# Designing a minibinder for an Enterobacterales carrier domain-containing protein

Target sequence, possibly one domain of the protein: MEMTTQLYTAIRATIADAKDMEIEQIQPETTLGALQLDSLDYVELMVLAKRDFKKNINIDTIAASPDMSLATLCQLVADAPNTGGAA

Starting binder: SRPSWRELSYEENRRIFVERTPELFLEIKAAEAESGEGSGEVSEEEMSAFMSEMLPFFERRMAIYAAEAAAEAAAQ

The two are predicted to dock like this:
């Protein structure tokens, strides 16, 4: 499975659970602004990226981009610097 | 379900953030231990450094939300 597909699946599920949304309400074209994410939601995404995908993301940049789609976020995470292992 | 951050006071939002964010950091450390990439132990210094980054992020988001609410009110 492609990393971006795995990221999408994980991020979508995390948001649906955190915001008490039906999974079908969240689609690749859904913008971050439309999800009404709070500070803790962004930290959860950062933790997911690092914990499950070994990626370091800048949550300030992501939070400043409300027009970013979920699909774009997944690509941004996939392209992010790796944690620890790659020095 | 969790109340919207718009329905909670600043102090309530801060309390929730301060309570939950350390738990998330511990999840990172636990995952590292499971994959053999660390001991899973978290020093006070590591936790303090993490929270020193996350609390200012929380404050910046709260300031933005307040500015957005003020702009919405002015537009009415």
């Amino acid at each position: 499975m492609e990393m971006t597909t795995q990221l999408y699946t994980a991020i979508r599920a995390t948001i649906a659970d955190a915001k008490d949304m039906e999974i079908e309400q969240i689609q690749p074209e859904t913008t971050l602004g439309a999800l009404q994410l709070d500070s803790l939601d962004y930290v959860e995404l950062m933790v997911l990226a690092k914990r499950d995908f070994k990626k370091n993301i800048n949550i300030d940049t992501i939070a400043a981009s409300p027009d970013m789609s979920l699909a774009t976020l997944c690509q941004l995470v996939a392209d992010a610097p790796n944690t620890g292992g790659a020095a | 379900s969790r109340p919207s951050w718009r329905e909670l006071s600043y102090e309530e939002n801060r309390r929730i953030f301060v309570e939950r964010t350390p738990e998330l950091f511990l999840e990172i450390k636990a995952a590292e231990a499971e994959s053999g990439e660390g001991s899973g132990e978290v020093s006070e210094e590591e936790m303090s450094a993490f929270m020193s980054e996350m609390l200012p992020f929380f404050e910046r988001r709260m300031a933005i939300y307040a500015a957005e609410a003020a702009a919405e009110a002015a537009a009415q």

Every structure and binding outcome here is a computed prediction, not a measurement.

## The binder's connecting loop and aromatic side chains

Problem 1. Were the binder to carry S to T at position 39, how would it fare against the reference, meaning the best design so far?

Solution. Likely on par. This loop position makes no steady target contact with either side chain, although binder Y65 gains a contact with target D38. Only steps predicted to improve binding are carried forward, so the starting design remains the reference.

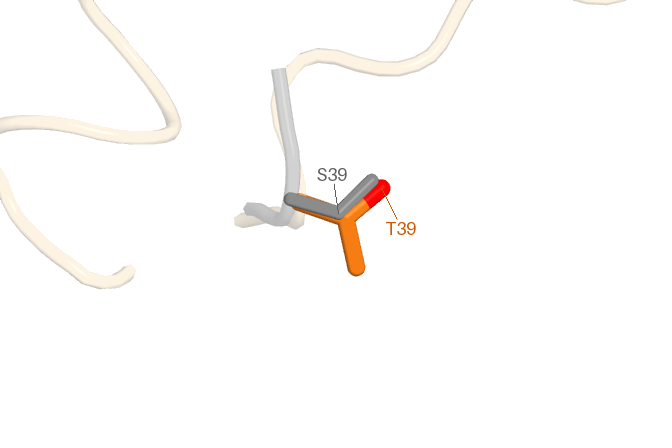
S to T at position 39, with the old side chain gray and the new orange; target residues, blue elsewhere, are too distant to appear. Each close-up shows one of several predicted models, with close polar atoms joined by dashes; the text counts only contacts that most of the models share.

Problem 2. With F to I at position 57, does the binder hold the target more firmly?

Solution. No, less firmly, as modelled. From the binder's second helix, F57 rests against target S39, Y42, V43, I59, D60 and A63. Isoleucine reaches only I59, suggesting that a smaller, branched hydrophobic group cannot replace the broad ring.

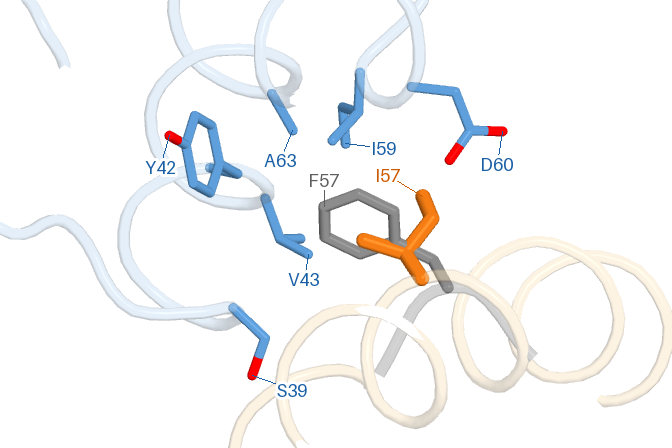
F to I at position 57, with target S39, Y42, V43, I59, D60 and A63.

Problem 3. Does a binder with R to T at position 2, A to L at position 31 and F to W at position 57 at least match the reference?

Solution. No, it is predicted to fall far short. In the reference, binder R2 forms salt bridges with target D38 and D41, A31 touches target R51, and F57 covers its broad patch. The variant has no reliable bound arrangement, so lost charge pairing and crowding by tryptophan are only possible causes.

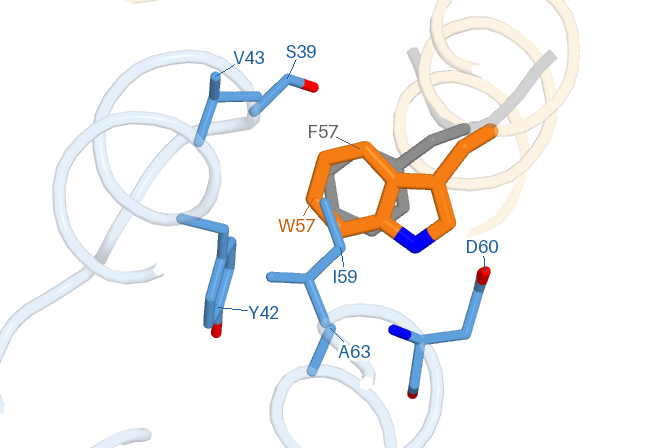
F to W at position 57, overlaid on the reference pose near target Y42, V43 and I59.

Problem 4. Would F to L at position 17, I to A at position 28, S to V at position 35 and F to W at position 57 strengthen the grip?

Solution. No, the predicted grip weakens greatly, and the binder's placement becomes uncertain. In the reference, binder F17 lies against target S39, L40 and V43, I28 meets target V47 and K50, and S35 grazes target K54. Shrinking two hydrophobic side chains while enlarging F57 may spoil the fit, but no single change can be blamed.

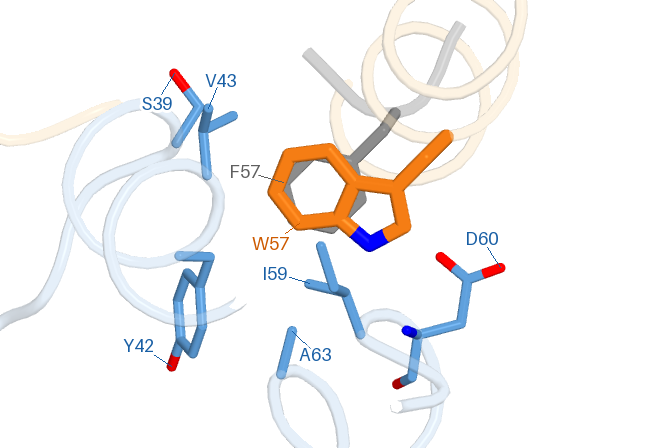
F to W at position 57, with target S39, Y42, V43, I59, D60 and A63.

## Salt bridges and the binder's N-terminal loop

Problem 5. How would the binder compare with the reference if it carried I to F at position 16, E to F at position 27 and E to Q at position 37?

Solution. Likely about level. Binder positions 27 and 37 give up salt bridges to target R51 and K54, and now only brush R51 and T83, respectively. Position 16 loses a faint contact with target L40, and binder S1 leaves target D20. Those two bridges appear dispensable in this combination.

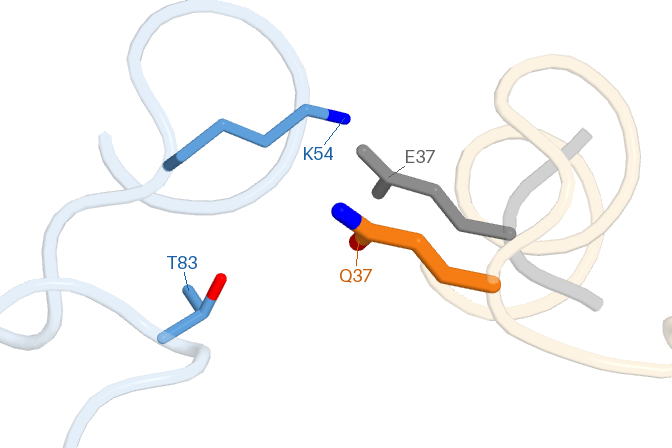
E to Q at position 37, with target K54 and T83.

Problem 6. Given R to Y at position 2, E to F at position 27 and F to D at position 50, is the hold firmer?

Solution. No, it is predicted to be far looser, with no dependable binding geometry. Binder F27 is tolerated in step 5, so suspicion falls on losing R2's salt bridges and on replacing F50, which contacts target M46. Aspartate is generally costly to bury against a nonpolar methionine.

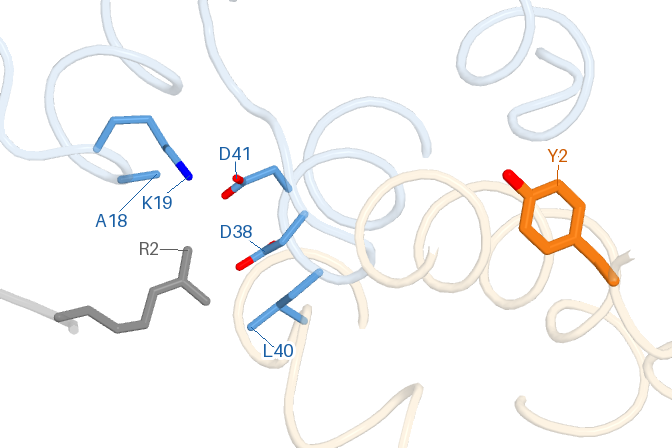
R to Y at position 2, overlaid on the reference pose near target D38, L40 and D41.

Problem 7. The reference sets the bar. Do R to K at position 2, F to R at position 17, F to L at position 50 and R to E at position 61 clear it?

Solution. No, predicted binding falls well below it. Binder K2 keeps its charge but loses the salt bridges, and L50 scarcely reaches target M46. Binder R17 trades hydrophobic packing for a salt bridge to target D38 and a hydrogen bond to target S39. Binder E61 also bonds to that serine but brings negative charge close to D38. The new polar contacts apparently cannot repay these costs.

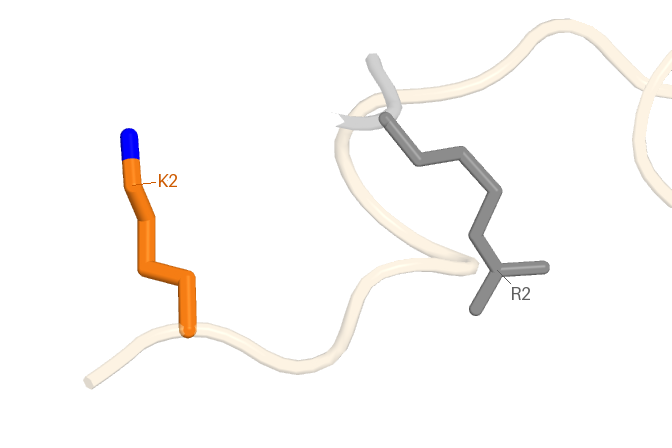
R to K at position 2, with the old binder overlaid on the new pose and no target residue in range.

Problem 8. Would S to N at position 4 tighten binding?

Solution. No, predicted binding stays roughly where it is. Neither small polar residue steadily engages the target. Binder S1 again loses its contact with target D20, which seems to matter little.

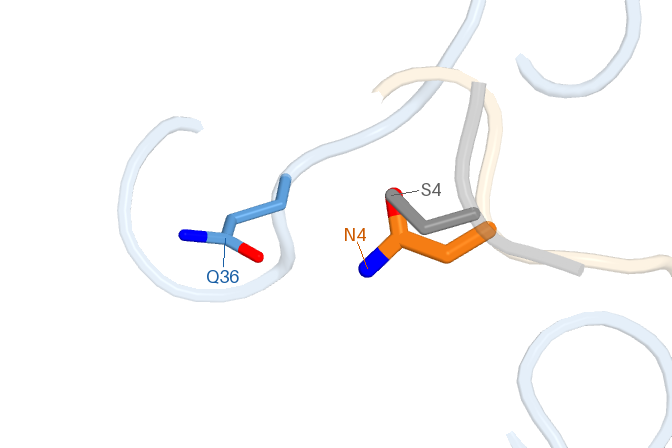
S to N at position 4, with target Q36.

Problem 9. How would a binder with R to E at position 2, E to R at position 27 and E to Y at position 37 fare?

Solution. Likely worse than the reference. All three positions lose their salt bridges, and binder R27 sits near the similarly charged target R51. Since step 5 tolerates losing the bridges at 27 and 37, the charge reversals are the likelier causes.

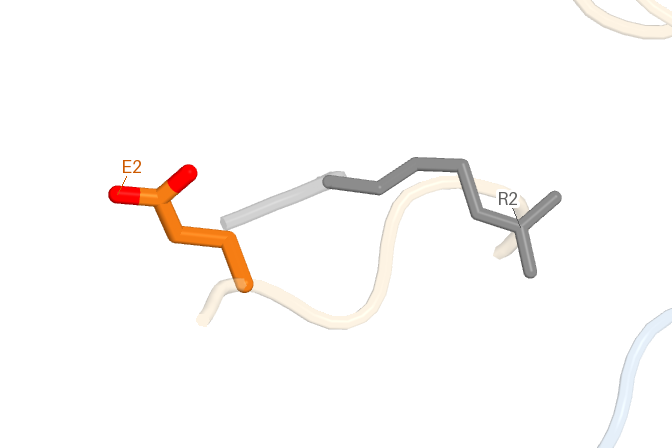
R to E at position 2, with the old binder overlaid on the new pose and no target residue nearby.

## Packing around target S39 and V47

Problem 10. With F to I at position 58, does the binder hold on more firmly?

Solution. No, the computed hold is weaker. Binder F58 packs against target S39, which isoleucine only skims, and binder Y65 loses its hydrogen bond to the backbone of target L37. The ring may help seat this part of the helix.

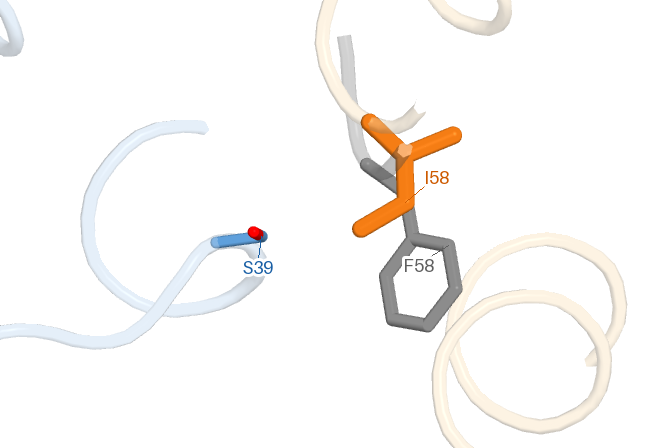
F to I at position 58, with target S39.

Problem 11. Is a binder with F to A at position 17, E to M at position 37, F to L at position 58 and R to L at position 61 as good as the reference?

Solution. No, it is predicted to be much poorer, and it cannot be placed with confidence. In the reference, binder F17, F58 and R61 all touch target S39, R61 hydrogen-bonds to the backbone of target A63, and E37 pairs with target K54. Altering so much around S39 plausibly undermines the packing.

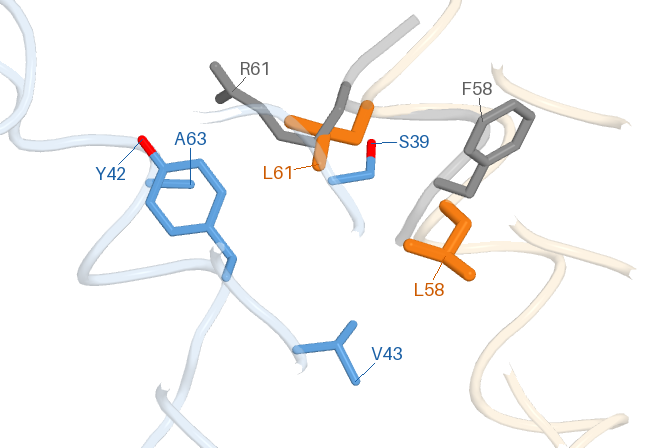
R to L at position 61 and F to L at position 58, overlaid on the reference pose near target S39, Y42, V43 and A63.

Problem 12. Would I to V at position 28 strengthen the grip?

Solution. No, the modelled grip is about the same. Valine is one carbon smaller but still meets target V47 and K50, apparently preserving the useful packing.

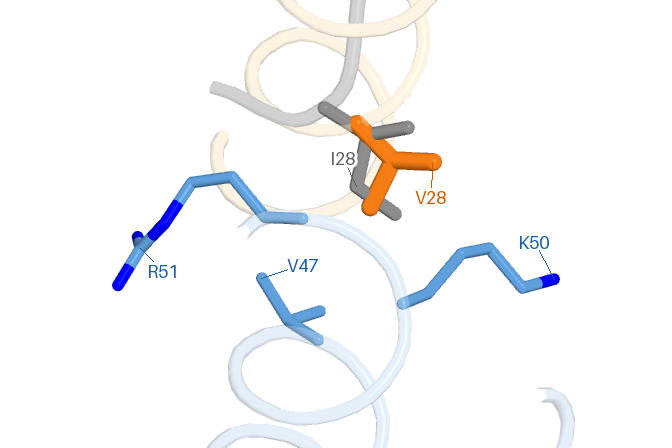
I to V at position 28, with target V47, K50 and R51.

## The binder's first helix and the interface margins

Problem 13. Were the binder to carry P to A at position 22, S to D at position 35, R to Q at position 61 and A to L at position 69, how would it fare?

Solution. Likely better, and it becomes the reference. Binder D35 turns a glancing contact with target K54 into a salt bridge, and binder R20 gains one with target E44. Binder Q61 keeps target S39 but loses A63, while positions 22 and 69 make no steady contact. The new bridges may help, as may removing a proline from a helix, but their effects cannot be separated.

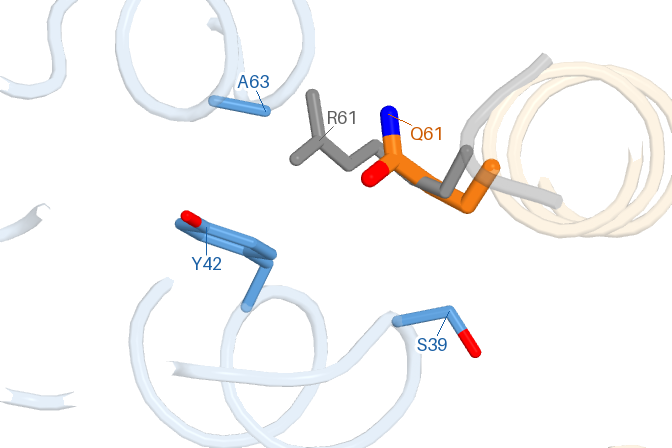
R to Q at position 61, with target S39, Y42 and A63.

Problem 14. Given R to F at position 2, F to D at position 17, E to F at position 27 and F to L at position 58, is the target held more firmly?

Solution. No, far less firmly in the prediction, which yields no trustworthy arrangement. The changes remove the charged partners of target D38, D41 and R51, and trim a ring that now only grazes target S39. Aspartate at binder position 17 probably also suits target L40 and V43 poorly.

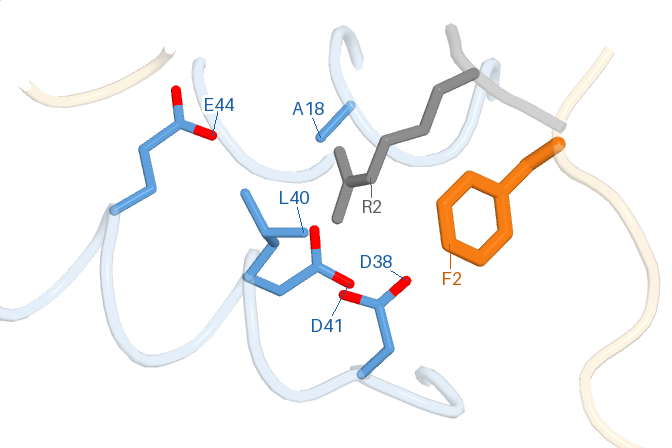
R to F at position 2, with target D38, L40, D41 and E44.

Problem 15. Does A to M at position 31 meet the reference's standard?

Solution. No, predicted binding falls short. Alanine lightly touches target R51 and K54, whereas methionine packs against R51. The contacts do not explain the decline.

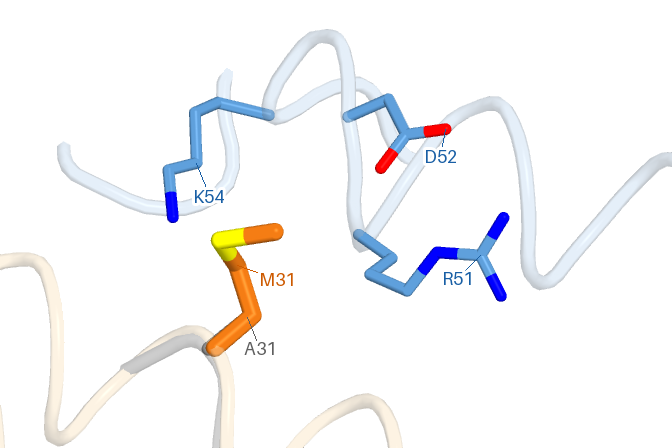
A to M at position 31, with target R51, D52 and K54.

Problem 16. Would W to P at position 5, E to R at position 34 and P to G at position 56 strengthen binding?

Solution. Yes, predicted binding strengthens, and all three changes enter the reference. Binder P5 settles against target D38, which W5 by now only brushes, while binder Q61 loses target S39. Positions 34 and 56 have no steady target contact before or after. A stiffer loop or a second helix freed of proline could contribute, though neither is tested alone.

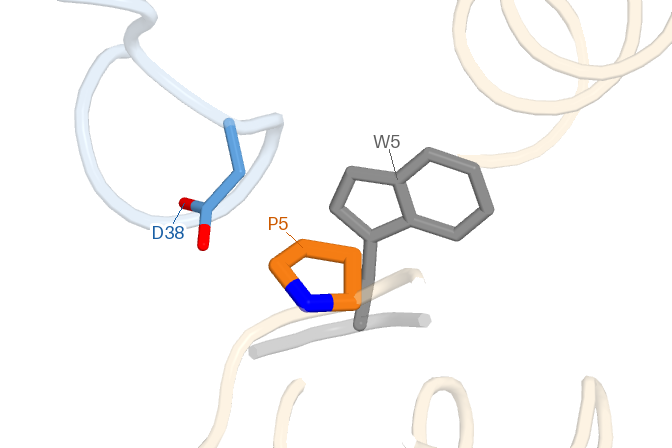
W to P at position 5, with target D38.

Problem 17. How would I to R at position 28 compare with the reference?

Solution. Likely worse. Arginine keeps the contacts with target V47 and K50 and adds R51, but binder E27 loses its salt bridge to R51. As valine is tolerated here, the trouble is probably a long, positive side chain beside the target's own positive residues.

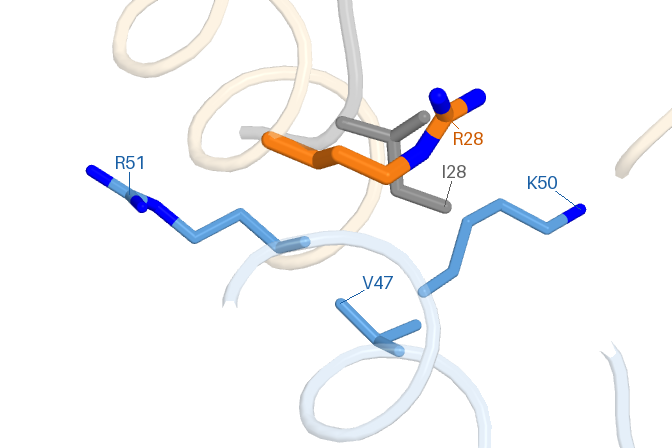
I to R at position 28, with target V47, K50 and R51.

Problem 18. With Y to L at position 65, does the binder hold the target more firmly?

Solution. Yes, more firmly, as modelled, and the change is kept. At this stage neither residue steadily contacts the target, but binder Q61 regains its contact with target S39. Any benefit is probably indirect.

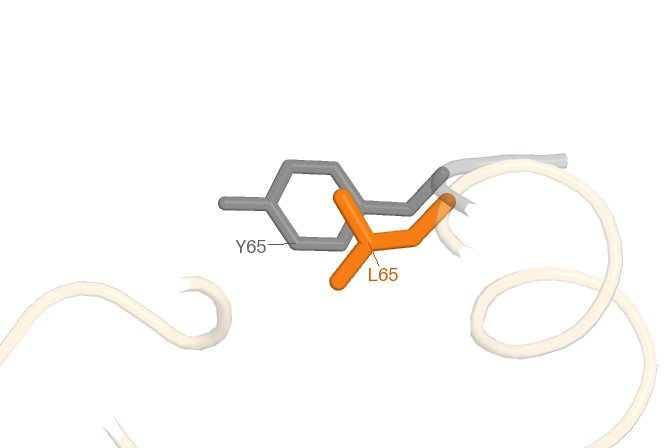
Y to L at position 65, with no target residue close enough to show.

## The whole interface

The best design combines steps 13, 16 and 18. It has a confidently modelled interface and is predicted to bind far better than the starting binder.

Final binder: SRPSPRELSYEENRRIFVERTAELFLEIKAAEARDGEGSGEVSEEEMSAFMSEMLGFFERQMAILAAELAAEAAAQ

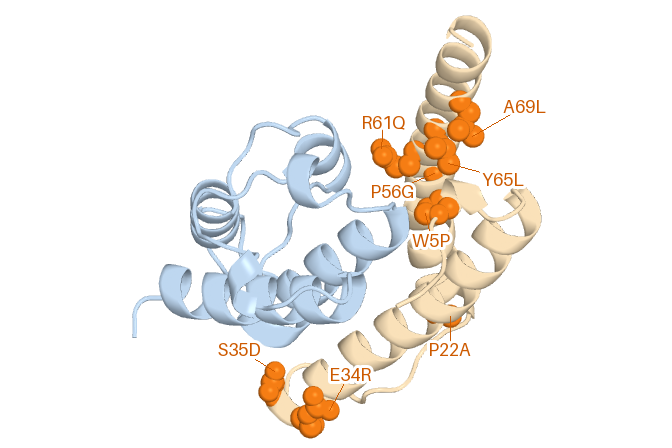
The final complex, with the target pale blue, the binder pale orange and side chains that differ from the start as orange spheres.

The predictions favor a hydrophobic center over target L40, V43, M46, V47 and I59, supplied by binder F17, L24, I28, F50, M54 and F57. Single changes support phenylalanine over isoleucine at 57 and neighboring 58, isoleucine or valine at 28, and alanine over methionine at 31. The case for F17 and F50 rests on combined changes, and that for L24 and M54 on contacts alone.

Around this center, the favored design pairs opposite charges: binder R2 with target D38 and D41, R20 with target E44, R60 with target D60, E27 with target R51, and D35 and E37 with target K54. The bridges from E27 and E37 seem expendable, whereas every variant lacking R2 fares worse, though always with other changes present. The predictions argue against shrinking the central rings, putting charges into the hydrophobic patch, and placing arginine opposite target K50 and R51.